# Nanobody variants against a phage DNA ligase adenylation domain

Target, an NAD-dependent DNA ligase adenylation domain-containing protein from Caudoviricetes: MTPLQELNHRERQVLVHAYLYYKLNKNLVGDNLYDHFSFDLDRLIKKYPEDFKKSVFYKDFHGFNPSSGYYLNYDQPWVRDRAFWLLKVT

Starting nanobody: QVQLQESGGGLVQAGGSLRLSCAASGTSFIILYSGWYRQAPGKERELVASITAGGSTKYADSVKGRFTISRDNAKNTVYLQMNSLKPEDTAVYYCAVVADIYGDEGFPKLYWGQGTQVTVSS

Predicted structure:
């Protein structure tokens, strides 16, 4: 998996789970795993800044703070649809 | 892709015990949810027990206190311990897993096992 592919995947993952947590008050993966997703994304951003600039959600994660996701732009139709799919199947 | 291998089904007398296993295998993935479902002839598939990555569990009312779901993350395996079995528990038991595959697929997928028969005799 290329750095760009990994960045795009982690960006989607963080947005969808932030929606579950902050919008829906659900914690499907638990705080420990959510923190892992967020800090791993931060590690990738810092390691591959040029790939990050090319990533699909660069605008959403510019200035990202992995300690908290309350400010992330998770309230979007595609994020909501994926969050509800996860709730339905889990 | 993720492949599921169920085991542990069979014939047992009422009051007996069985332990079902569901081992997930494949290229780099993380399990977000594991569940056991069952379907008796002429009935709809129903949730028996589930466990999330965060450790939250659910049980059908008919199995509470008798069945226990657990997991071994190192083996990517989910278990269903079935105690005090009743003839009403007779069904095909299916493992279901929601897994997030590392890569550019972009979203977790739901996978099903092929099912394992559990038959509880009087």

The site comprised target helix residues Q5, N8, H9, R12, Q13, V16, H17, R82, W85, L86 and V89, with loop residues M1, L28, V29 and T90. Initially the binder's CDR1 and CDR2 lay around target L28 to F37 and T90, while CDR3 met the helices. Numbering is sequential along each chain rather than by an antibody scheme.

All structures and binding outcomes were computed, and none was measured. Each variant mutated the template, meaning the best binder so far.

## D to N at position 104, F to Y at position 107

Binding was evaluated for these CDR3 mutations, which were predicted to hurt it badly. Binder D104 had only grazed target M1, whereas F107 had packed against target R82, W85 and L86. The variant had no reliable pose. A hydroxyl may have suited that largely hydrophobic patch poorly, but the two mutations could not be separated.

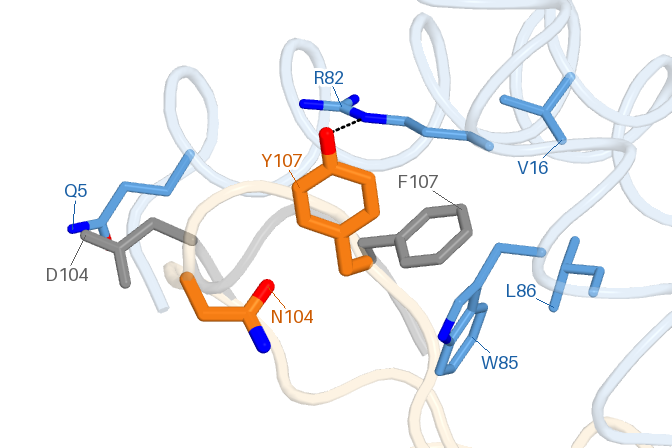
Mutations D to N at position 104 and F to Y at position 107, with old side chains gray, new ones orange and target Q5, V16, R82, W85 and L86 blue. Here and below, any dashes link polar atoms that lie close in one sampled model; a bond that most other predictions lack is treated as absent in the text.

## G to M at position 103, P to W at position 108

Judged against the template, this CDR3 pair conferred diminished predicted binding. Binder W108 kept the proline's contact with target L86 and added V16, H17, R82 and W85, while M103 found no lasting partner. Binder F107 lost its packing on target W85 and L86, suggesting that the tryptophan displaced its neighbor.

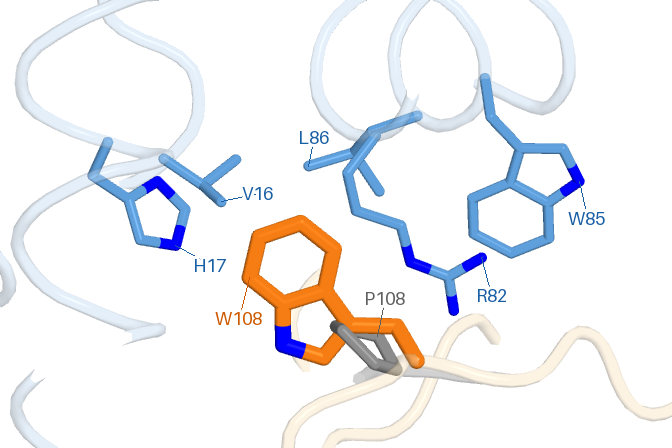
P to W at position 108, with target V16, H17, R82, W85 and L86.

## K to F at position 58, Y to F at position 102

Following these mutations, the binder was expected to bind far less tightly. Its K58 in CDR2 had brushed target T90, and Y102 in CDR3 had rested on target R10. A charge and a hydroxyl were removed together, and with no dependable pose the cause remained unclear.

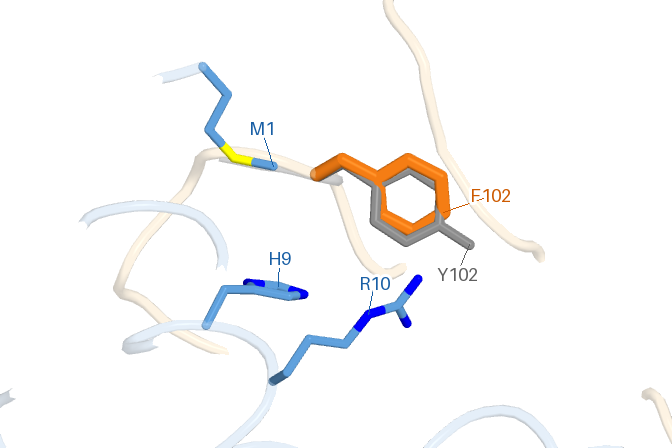
Y to F at position 102, laid onto the template's pose beside target M1, H9 and R10.

## G to Y at position 106

Under this CDR3 mutation, the modelled interface became stronger. The glycine had scarcely reached target H9 and R82. The tyrosine packed along target H9, R12, Q13, V16 and H17 and hydrogen-bonded to H17, probably because a broad ring with a polar tip suited this mixed helical surface.

Binder D104 also gained a hydrogen bond to target N8, although some CDR1 and CDR2 contacts around target L28, V29 and L33 were lost. This variant became the template.

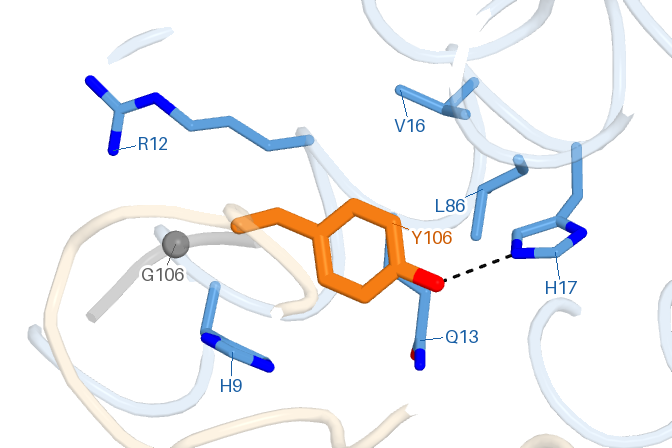
G to Y at position 106, with target H9, R12, Q13, V16, H17 and L86.

## Y to T at position 106

According to the prediction, this mutation made the binder much worse at holding the target, and no credible pose emerged. Threonine retained a hydroxyl but was presumably too short to span target H9 to H17. Since glycine had allowed a pose, branching near the backbone may also have disturbed the loop.

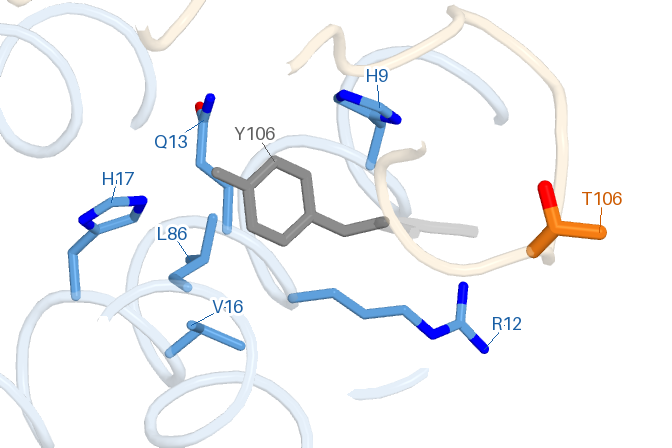
Y to T at position 106, laid onto the template's pose beside target H9, R12, Q13, V16 and H17.

## P to E at position 108

The computation placed this CDR3 variant below the template. The glutamate kept the proline's packing on target L86 and added hydrogen bonds to target Q13 and H17 and, through its backbone, R82. However, binder G103 and D104 lost hydrogen bonds to target H9 and N8, and binder V98 left target W85. Proline's rigidity may have mattered more than the added bonds.

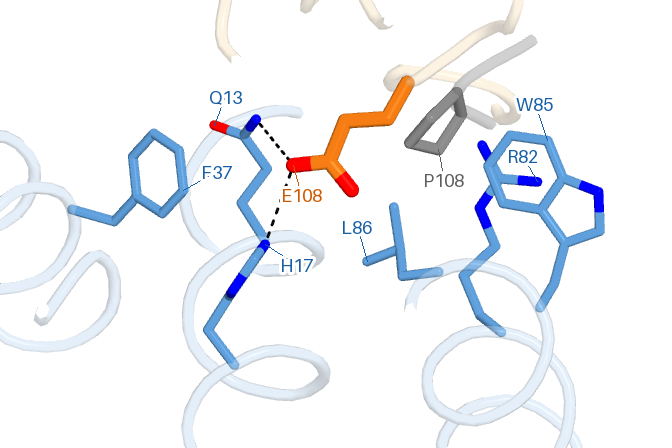
P to E at position 108, with target Q13, H17, R82, W85 and L86.

## T to M at position 52, E to D at position 105

Binding was evaluated for this pair, which was predicted to help. In CDR2, binder T52 had packed on target V29 and hydrogen-bonded to its backbone; the longer, nonpolar M52 lay against target L28 and T90 instead. In CDR3, binder E105 had formed a salt bridge with target R12, whereas the shorter D105 bridged both R12 and R82 and kept the backbone hydrogen bond to H9.

Binder D100 lost its hydrogen bond to target Q13. Either mutation could have supplied the gain, and both were carried into the new template.

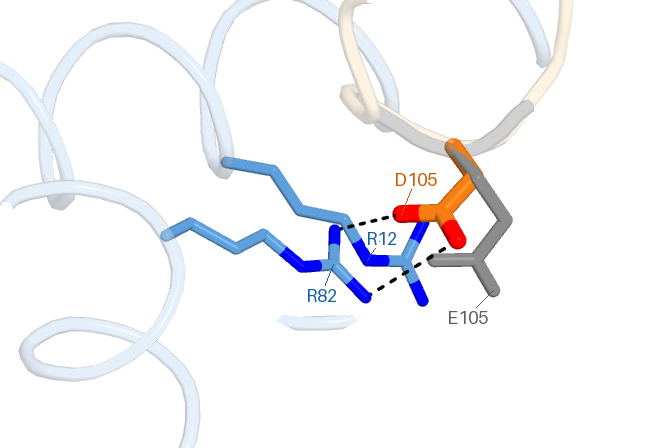
E to D at position 105, with target R12 and R82.

## D to V at position 100, L to R at position 110

Relative to the template, these CDR3 mutations weakened predicted binding. Binder V100 merely packed on target H9, where the aspartate had hydrogen-bonded. R110 exchanged the leucine's packing on target W85 for a hydrogen bond to the backbone of target V89. Binder V98 also left W85, and binder Y33 and M52 left target T90, so reduced cover of this patch may have contributed.

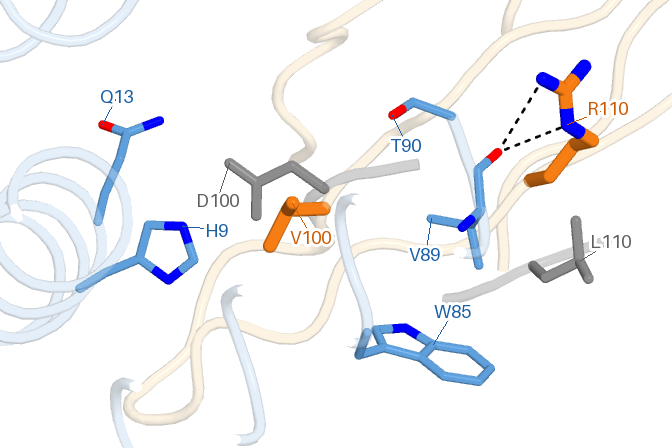
D to V at position 100 and L to R at position 110, with target H9, Q13, W85, V89 and T90.

## Y to D at position 102, D to K at position 105

With these CDR3 mutations, the binder was expected to hold the target far less tightly, and it could not be placed with confidence. Binder Y102 had packed on target M1, and D105 had paired with target R12 and R82. A lysine facing two arginines was a plausible source of repulsion, though losing the ring could also have counted.

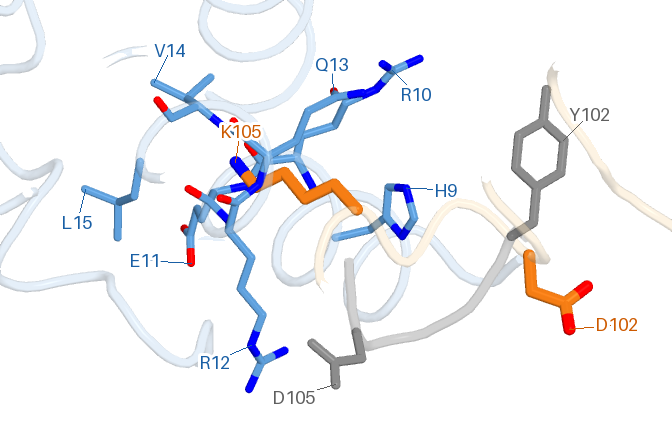
Y to D at position 102 and D to K at position 105, laid onto the template's pose beside target H9 through L15.

## F to Y at position 107

Under this mutation, now tried alone, the modelled interface became neither appreciably stronger nor weaker. Either ring only grazed target R82, which probably left room for the hydroxyl. Because binder F107 had been more engaged in the starting design, this did not settle why the first variant fared poorly. The template was retained.

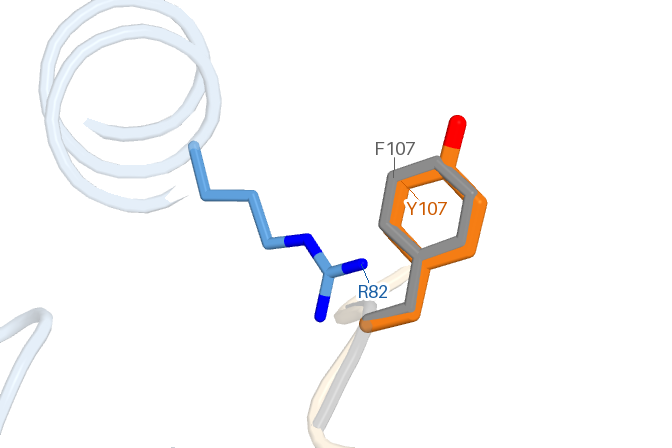
F to Y at position 107, with target R82.

## S to M at position 56

According to the prediction, this CDR2 mutation made the binder about as good as before at holding the target. Neither side chain made a persistent contact. Binder D100 regained its hydrogen bond to target Q13, as it had in the preceding variant, without evident benefit. Serine was kept.

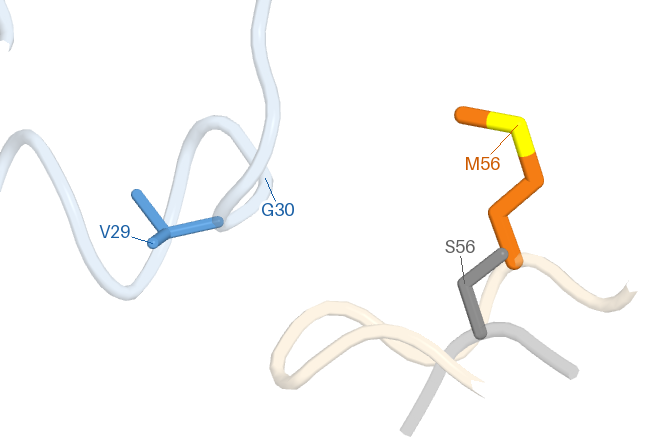
S to M at position 56, with target V29 and G30.

## D to Y at position 104, P to M at position 108

These CDR3 mutations put computed binding far below that of the template. Binder D104 had hydrogen-bonded to target N8, formed a salt bridge with R12 and bonded through its backbone to H9 and R12; Y104 only packed on target Q5. Binder M108 extended the proline's L86 contact to target R82 and W85. Meanwhile, binder G103 and D105 lost their bonds to target H9, and D105 its bridge to R82. The added packing apparently could not replace this polar network.

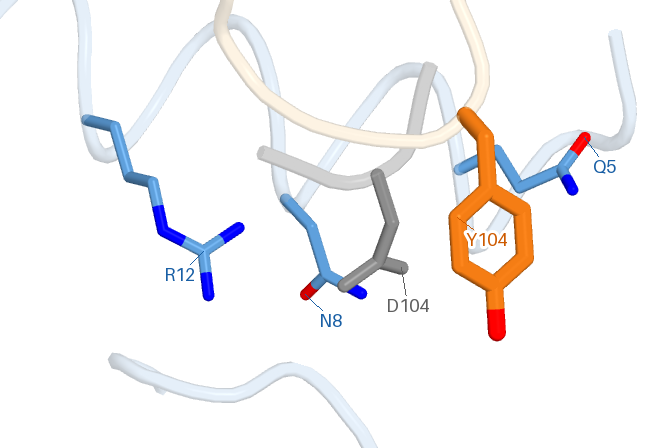
D to Y at position 104, with target Q5, N8 and R12.

## G to L at position 103, Y to E at position 106

Binding was evaluated for this CDR3 pair, which was predicted to impair it severely. Binder L103 packed on target M1 in place of the glycine's backbone bond to H9. Binder E106 hardly reached target R82 and made none of the tyrosine's contacts along the helix. The whole pose shifted, consistent with losing an aromatic anchor, although the leucine may have shared responsibility.

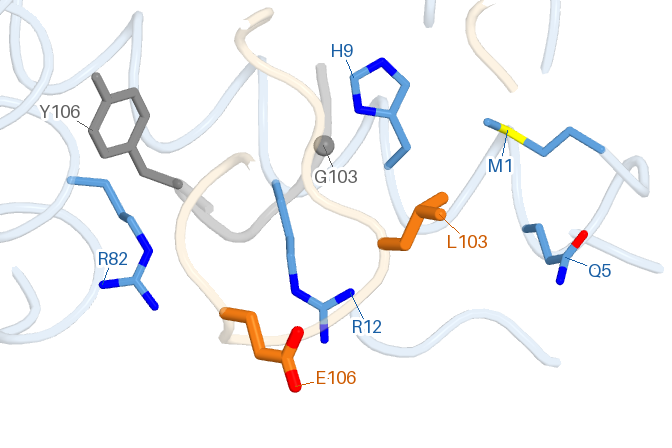
G to L at position 103 and Y to E at position 106, with the template laid onto the new pose beside target M1, Q5, H9, R12 and R82.

## A to Y at position 53, G to V at position 54

Compared with the template, these CDR2 mutations reduced predicted binding. Neither small residue had kept a steady contact. Binder Y53 now packed on target L33, and V54 on target D31 and H36, with a backbone hydrogen bond to D31. Yet binder D104 lost its contacts with target N8 and its salt bridge to R12, so bulk in CDR2 may have pulled CDR3 out of position.

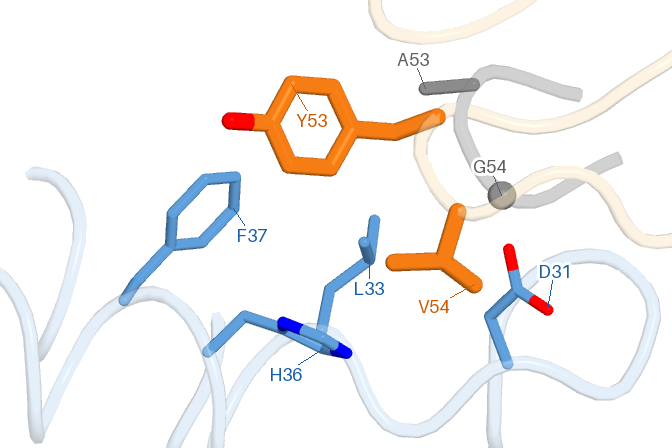
A to Y at position 53 and G to V at position 54, with target D31, L33, H36 and F37.

## Y to E at position 33

Following this CDR1 mutation, the binder was expected to bind much more weakly, and no trustworthy pose was found. The tyrosine had packed on target T90. A flexible, charged side chain probably could not supply the same surface or support the neighboring binder loops.

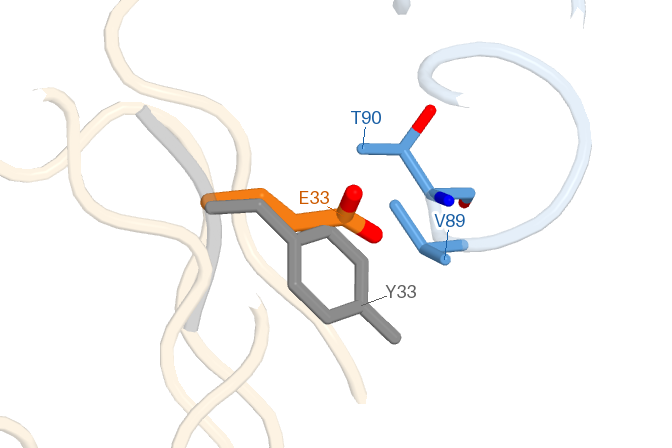
Y to E at position 33, laid onto the template's pose beside target V89 and T90.

## Y to W at position 33, K to V at position 58

Under these mutations, the modelled interface became much weaker. Binder W33 still packed on target T90, while V58 in CDR2 lost the lysine's marginal contact with it. Binder L110 left target W85, but binder I30 and A53 regained target L33 and V29. These modest changes did not explain the size of the drop.

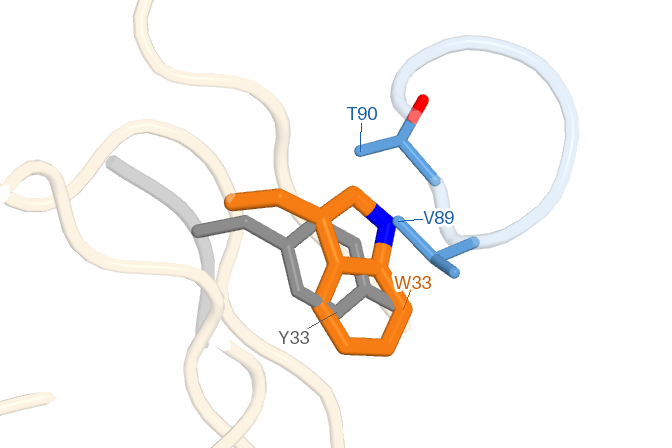
Y to W at position 33, with target V89 and T90.

## G to R at position 103

According to the prediction, this CDR3 mutation made the binder worse at holding the target. The backbone hydrogen bond to target H9 survived, but binder D105 lost its salt bridges to target R12 and R82. Since methionine and leucine here had also appeared in poorer variants, the loop may have needed glycine's small size or flexibility.

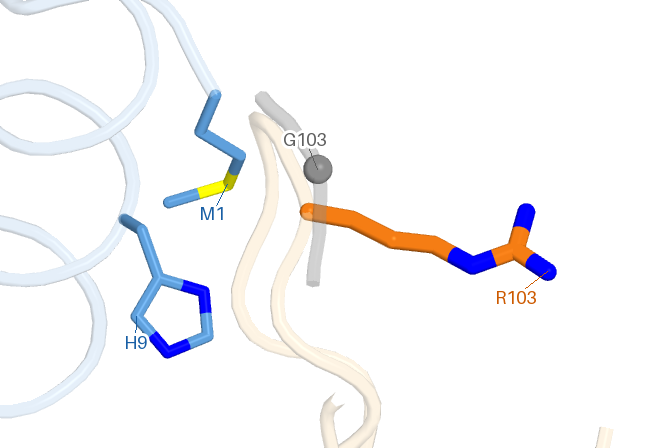
G to R at position 103, with target M1 and H9.

## What the predictions favored

The best design carried T to M at position 52, E to D at position 105 and G to Y at position 106. Its predicted binding was far better than that of the start, with moderate confidence in the interface.

Final nanobody: QVQLQESGGGLVQAGGSLRLSCAASGTSFIILYSGWYRQAPGKERELVASIMAGGSTKYADSVKGRFTISRDNAKNTVYLQMNSLKPEDTAVYYCAVVADIYGDDYFPKLYWGQGTQVTVSS

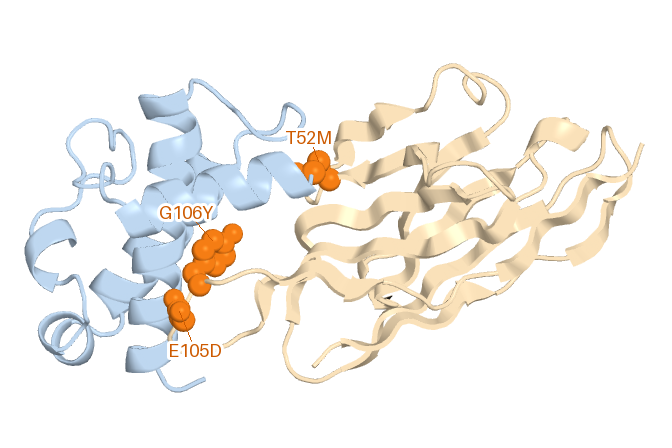
The whole final complex, with the target pale blue, the binder pale orange and side chains that differ from the start as orange spheres.

The predictions favored an interface carried mainly by CDR3. Binder position 106 preferred tyrosine, lying along target H9 to H17 and hydrogen-bonding to H17. Aspartates at binder positions 104 and 105 complemented target N8, R12 and R82, while D100 and the loop backbone held target H9. Binder G103 and P108 appeared to maintain that arrangement. Around it, the models favored nonpolar or aromatic packing: binder V98 and L110 on target W85, Y33 on T90, M52 on L28 and T90, and Y102 on M1. Binder positions 56 and 107 tolerated the single mutations tried in the last template.

The predictions argued against replacing Y33, Y106, G103 or P108. With less certainty, because those mutations came in pairs, they also disfavored removing the CDR3 acids, replacing K58 or Y102, and enlarging positions 53 and 54. New contacts did not pay when they cost CDR3 its bonds to target N8, H9 and R12.